Mutating an antibody against a DUF4248 domain-containing protein

Our target is a DUF4248 domain-containing protein from a Porphyromonadaceae bacterium: MKNDELPFRIRAYAFTELAQLYFIGSTPLMATKALGRWIHSTPGLRNALLAAGWRPYMKILPPKVVECFVDHLGAP

We start from this antibody Fv, numbered sequentially along each chain: VH: EVQLVQSGAEVKKPGASVKVSCKASGYTFTSYAISWVRQAPGQRLEWMGYIKPEGGSTKYNEKFTGRVTITRDTSASTAYMELSSLRSEDTAVYYCARAHVSDYDEVLNGFDYWGQGTLVTVSS VL: DIQMTQSPSSLSASVGDRVTITCRASQDIDLDLNWYQQKPGKAPKLLLYYADFLESGVPSRFSGSGSGTDYTLTISSLQPEDFATYFCQQSDDGTSTFGGGTKVEIK

In silico complex, binder last:
Amino acid sequence: MKNDELPFRIRAYAFTELAQLYFIGSTPLMATKALGRWIHSTPGLRNALLAAGWRPYMKILPPKVVECFVDHLGAP
Amino acid sequence: EVQLVQSGAEVKKPGASVKVSCKASGYTFTSYAISWVRQAPGQRLEWMGYIKPEGGSTKYNEKFTGRVTITRDTSASTAYMELSSLRSEDTAVYYCARAHVSDYDEVLNGFDYWGQGTLVTVSS
Amino acid sequence: DIQMTQSPSSLSASVGDRVTITCRASQDIDLDLNWYQQKPGKAPKLLLYYADFLESGVPSRFSGSGSGTDYTLTISSLQPEDFATYFCQQSDDGTSTFGGGTKVEIK
């Protein structure tokens, strides 16, 4: 119930934290793989992430990187 | 800047053990895993196992079950691989390699830095 | 366990040629595939990871593609320094399986 009532906010997230917000109910492994697939399949997202300073295996995503996800995928 | 420096070549008899060291520098040792990989002459690379230096947890390839022990000394930023009950088919170059660890503690396998390799020769 | 099959096992090509090397996994590996270059007497060098991300300092003539079970490494314009053996690596939760390698010889 609590998460259903909270708006998504642009802030720093752990990669798995953000992934599980996009893929509710998934294990950490399943969610991170699914978000990784979206990075590969979403036009422009990969390049925007790299330009914002993201690299694969980055543990903590600064707000600038999180904003790239939201801009291309919508808020989770 | 990131470096993994391994101990020197070894010549062993069948039945002996060998312990190869891998000293890391240029990064926070406990933030990455160390994997061990070997390559026999003319053969493919073969993963042996890894250690996560924080906590010391390990994972091993079942092919080597009972013969491989991977350890570390965090104060020396050094990982070790010990292979026991050596056979002639264990003759190979042994590498250590750095692997990323995810934010949920999974070891990720793009080995971005490798040691120079340690030739272990097992002959009678 | 997952088996990795590389093809071809060797090839000869001229400087400037486009070279394509493939890896096939025995099951879907969901982009968990890396590519390495190894020159004689040297440790492997990471070229690409997660199927198609280029490692820092690797020339842009190297590229990766594929999904599911079938993955490809492409060298768009072969250079003399690209003489080496190339191999793929599948990984899952820290475990690792390597392909048999492809030796690239420059004519």

None of these binders has been made or tested, so every structure and outcome is a prediction.

We begin with L:D52W, which is predicted to bind more weakly than the starting design. L: and H: mark the antibody's light and heavy chains, and residues without a prefix are the target's. L:D52, in CDR-L2, forms a salt bridge and a backbone hydrogen bond with R46, and hydrogen-bonds to H40. Tryptophan gives up the negative charge, a likely cost, though the mutant cannot be placed reliably. The start remains our working design.

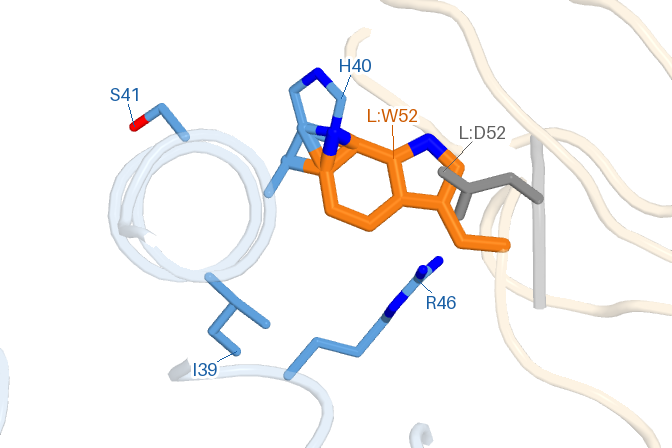
L:D52W near H40 and R46, with the old side chain gray, the new one orange and target residues blue. Throughout, dashed lines are the polar contacts of just the one model drawn; the text counts only contacts that most of the models share.

Relative to the working design, H:S102I with L:Y50P is expected to bind worse. H:S102, in CDR-H3, only grazes K59, while L:Y50, in CDR-L2, rests against G36 and H40, with a backbone hydrogen bond to the latter. Proline may distort that loop, but we have no trustworthy structure and cannot separate the mutations.

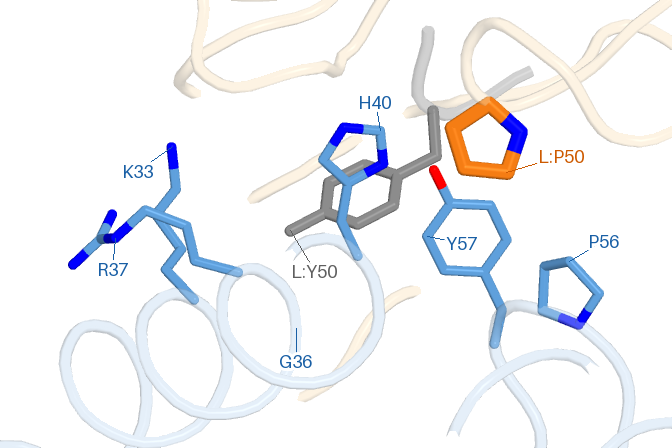
L:Y50P with target residues including G36, H40 and Y57.

Changing the same positions to H:S102R and L:Y50F seems to hurt predicted binding. Phenylalanine keeps the ring beside G36 and H40 and loses only the hydroxyl, while arginine could bring positive charge near K59. Either might matter, but the binding geometry is uncertain. We keep neither.

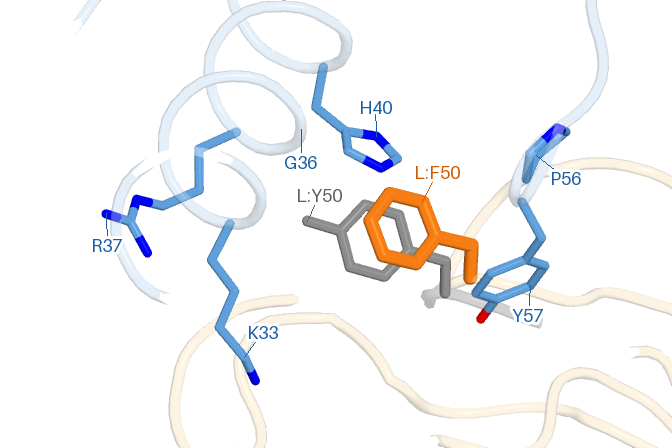
L:Y50F with G36, H40 and neighboring target residues.

Against the target, the mutant combining H:G110F, L:D52I and L:F53K is predicted to perform far worse than the working design. Its placement is unresolved, so consider what it removes. L:F53 lies against H40, R46, W54 and P56, and L:D52 pairs with R46. Losing both ring and acid while adding lysine near an arginine looks unfavorable. H:G110, which brushes Y57, may also lack room for a ring.

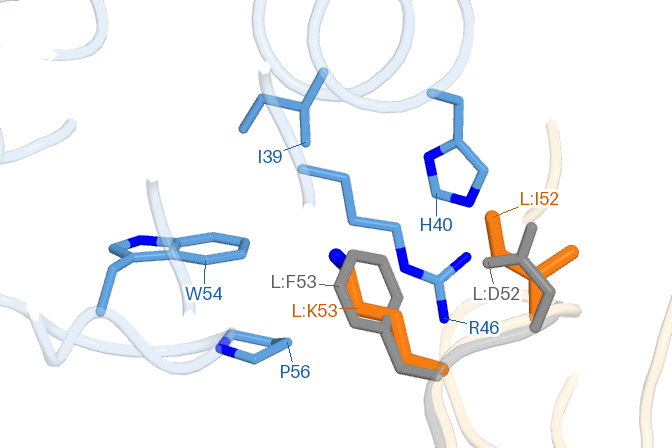
An overlay of L:F53K and L:D52I near H40, R46, W54 and P56.

For H:S31N, L:F53Y and L:S56W together, the prediction is essentially unchanged affinity. In CDR-H1, asparagine skims K59 just as serine does, and neither L:S56 nor its replacement holds a target contact. The tyrosine trades contact with H40 for L50, while L:Y50 and L:D52 lose their hydrogen bonds to H40. Gains and losses may cancel, and the working design stays.

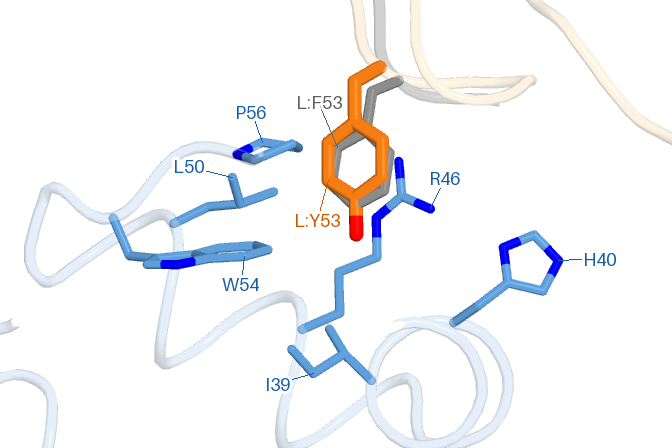
L:F53Y among H40, R46, L50, W54 and P56.

Now take L:F53Y alone versus the working design: predicted binding is stronger. The ring again lies against R46, L50, W54 and P56, and a hydroxyl plausibly suits this partly polar patch. L:Y50 still loses its backbone hydrogen bond to H40, but L:D52 keeps its own bond to that histidine, which may explain the difference from the previous mutant. We carry L:F53Y forward.

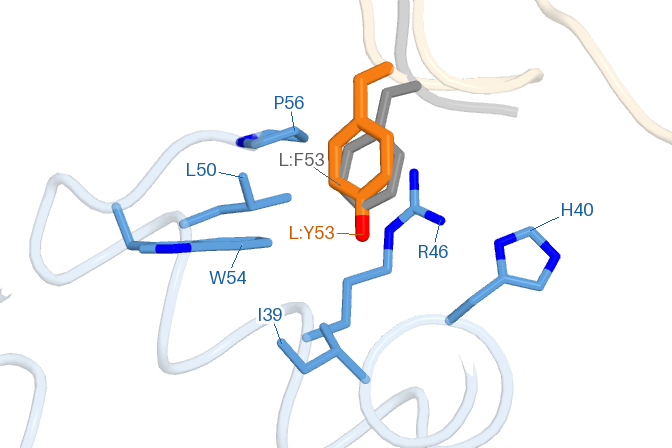
L:F53Y with target residues including R46, L50, W54 and P56.

Compared with that working design, H:Y104R is expected to bind better. In CDR-H3, the tyrosine contacts T16, P28 and L29 and hydrogen-bonds to T32. Arginine instead lies along L29, T32 and K33, close to that lysine's positive charge. A lost hydrogen bond and neighboring like charges do not explain a gain, but the mutation joins the working design.

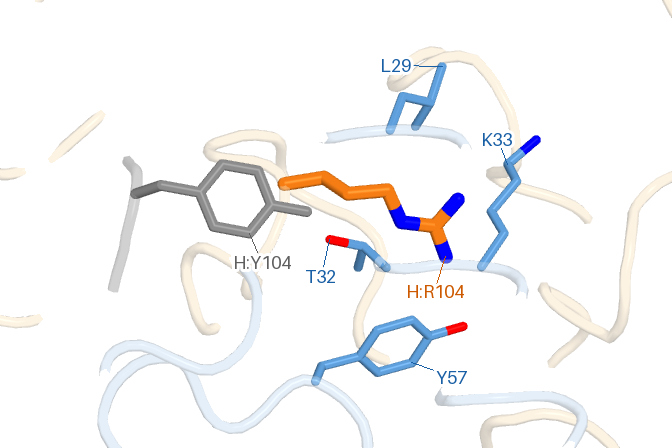
An overlay of H:Y104R with L29, T32, K33 and Y57.

The L:Y53H change appears to hurt predicted binding badly. Tyrosine covers R46, L50, W54 and P56, whereas the histidine mutant yields no dependable arrangement. A smaller, more polar ring probably covers these side chains less well, so we keep tyrosine.

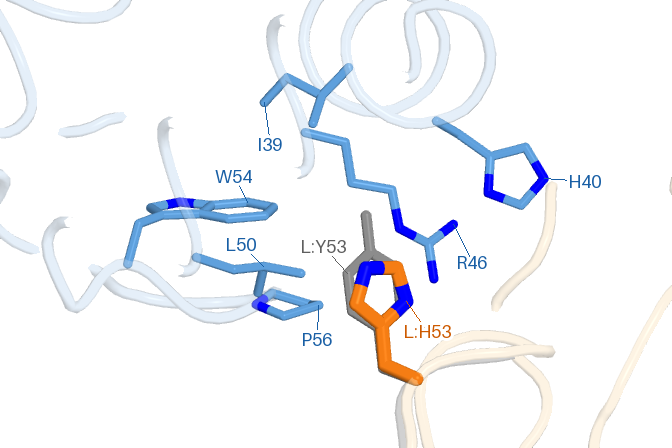
An overlay of L:Y53H near R46, L50, W54 and P56.

The H:L108R mutant is computed to perform on par with the working design. This CDR-H3 leucine, initially against Y57, has no persistent contact at this stage. Arginine reaches Y57, and L:D30 gains a salt bridge to K33, but H:N109 lets go of Y57. That looks like an exchange of contacts with little net benefit, and leucine stays.

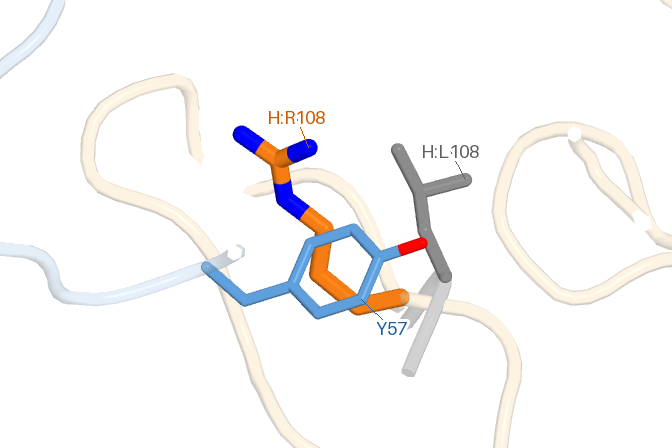
H:L108R beside the target's Y57.

For L:D52H, the prediction is sharply reduced affinity. Aspartate holds R46 through a salt bridge and a backbone hydrogen bond; where histidine would sit is unclear. Tryptophan, isoleucine and histidine here all lack the negative charge, and all appear in mutants that fare worse, although isoleucine comes with other changes. The charge pair probably matters, and we retain it.

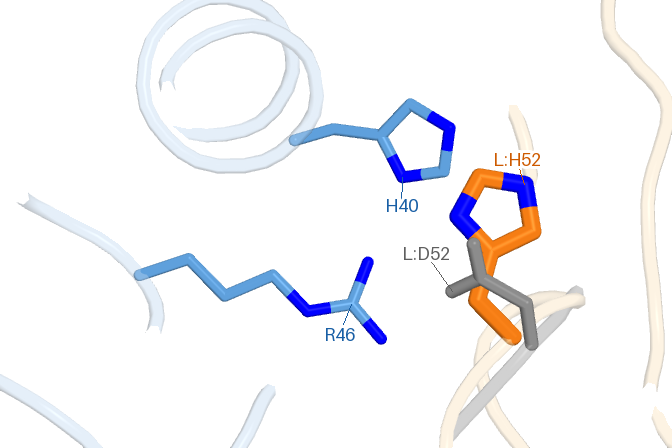
An overlay of L:D52H with H40 and R46.

Next is H:S102A with L:Y53F versus the working design: weaker predicted binding. Alanine preserves the contact that H:S102 now makes with Y57. Phenylalanine keeps the tyrosine's neighbors and adds H40, and L:D30 gains a salt bridge to K33, so the contacts offer no clear explanation. The result fits the earlier preference for tyrosine, though alanine may contribute. We adopt neither.

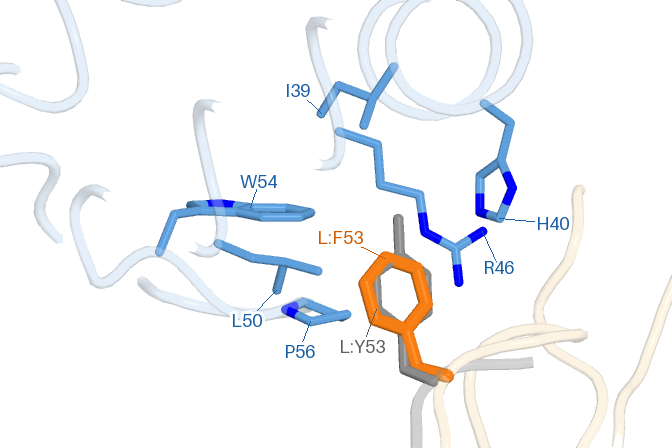
L:Y53F among H40, R46, L50, W54 and P56.

Relative to the working design, H:N109G with L:Y50Q is predicted to bind better. H:N109 leans on Y57, whereas glycine makes a backbone hydrogen bond to it, perhaps because CDR-H3 can bend more freely. L:Y50 by now rests on P56 and Y57; glutamine stays against Y57 and hydrogen-bonds to it. Polar partners may suit that target tyrosine, but we cannot divide the credit, and both mutations go forward.

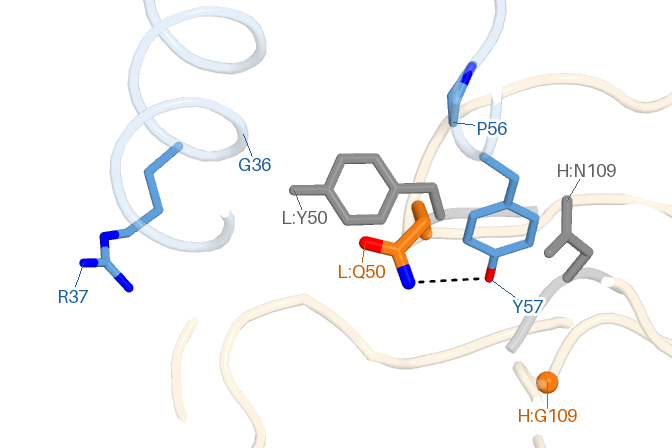
L:Y50Q and H:N109G with G36, R37, P56 and Y57.

Combining H:E54D, H:E106Y and L:D30Y seems to help predicted binding. H:E54D, in CDR-H2, has no lasting contact before or after. H:E106 hardly reaches L29, while tyrosine settles against P28 and L29. In CDR-L1, L:D30Y gives up a salt bridge to R37 but spreads across M30, K33 and R37.

The surroundings adjust too. L:D28 takes over the R37 salt bridge, L:L31 contacts R37, and H:R104 hydrogen-bonds to Q20. Meanwhile L:Q50 loses its hydrogen bond to Y57, and L:D52 loses its packing against H40 and backbone bond to R46. Broader aromatic coverage may outweigh those losses, and we keep the whole set.

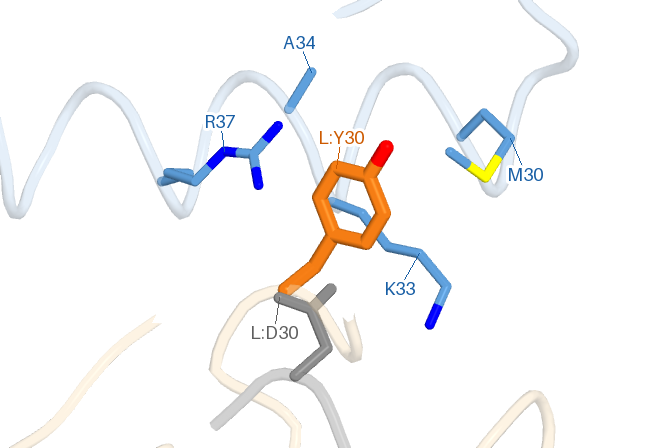
L:D30Y with M30, K33, A34 and R37.

Against the target, the mutant with H:H100T and H:V101P is expected to perform far worse than the working design. Threonine only grazes Y57, where histidine sits against it, and proline swaps valine's faint touch on K59 for one on Y57. L:D32 and L:Q50 gain hydrogen bonds to Y57, but H:D103 loses its contact with A14 and its hydrogen bonds to T16. The pair may reshape CDR-H3 and dislodge that aspartate, and we leave it behind.

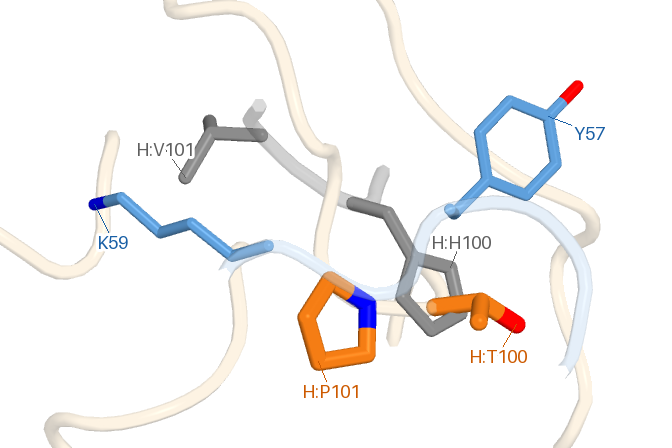
H:H100T and H:V101P near Y57 and K59.

For H:L108F with L:D28L, the computed effect is a large loss of affinity. H:L108 is back against Y57, and phenylalanine sits there too, but H:G109 loses its backbone hydrogen bond to Y57. L:D28L removes the R37 salt bridge without a replacement contact, and L:Y30 slips off M30 and K33. Extra bulk, lost charge or both could be responsible, and neither mutation is kept.

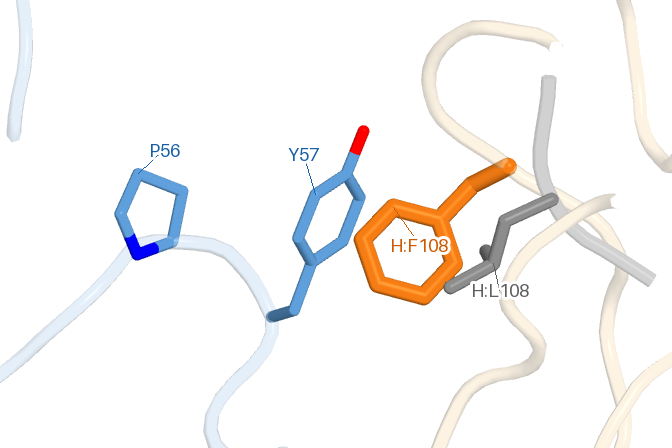
H:L108F beside P56 and Y57.

Our best design therefore carries H:E54D, H:Y104R, H:E106Y, H:N109G, L:D30Y, L:Y50Q and L:F53Y. Its interface is modelled with confidence, and it is predicted to bind far better than the start.

Here is its sequence: VH: EVQLVQSGAEVKKPGASVKVSCKASGYTFTSYAISWVRQAPGQRLEWMGYIKPDGGSTKYNEKFTGRVTITRDTSASTAYMELSSLRSEDTAVYYCARAHVSDRDYVLGGFDYWGQGTLVTVSS VL: DIQMTQSPSSLSASVGDRVTITCRASQDIYLDLNWYQQKPGKAPKLLLYQADYLESGVPSRFSGSGSGTDYTLTISSLQPEDFATYFCQQSDDGTSTFGGGTKVEIK

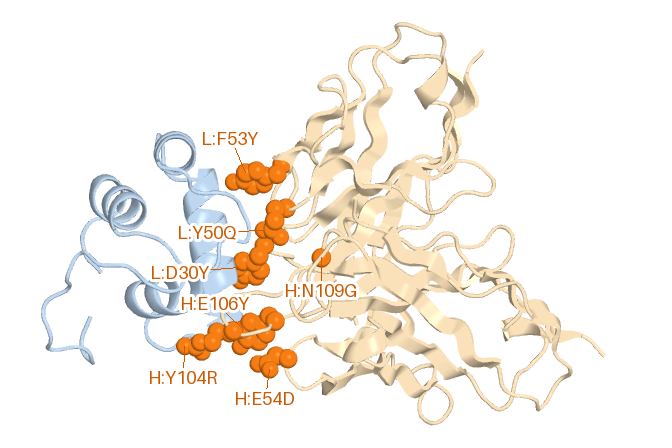
The whole final complex, with the target pale blue, the binder pale orange and side chains that differ from the start as orange spheres.

So what does this target want? The predictions favor acids facing its basic residues: L:D52 at R46, L:D28 at R37, and L:D32 and L:D92 at K33. They favor tyrosine at L:53, lying against W54 and P56 and, in the final model, hydrogen-bonding to R46. Single mutations support L:D52, L:Y53 and H:R104, which ends up against T16 and bonded to Q20.

With evidence only from combinations, they also favor tyrosines at L:30 and H:106 over the stretch from P28 to R37, and H:G109 and L:Q50 around Y57, alongside H:H100, H:L108 and L:Y49. H:D103 appears to anchor CDR-H3 through hydrogen bonds to T16.

The predictions argue against removing the acid at L:52 or putting histidine at L:53. More tentatively, they discourage leaving R37 without an acidic partner, replacing H:S102, and introducing proline at L:50 or H:101, where a change in loop shape could disturb neighboring contacts.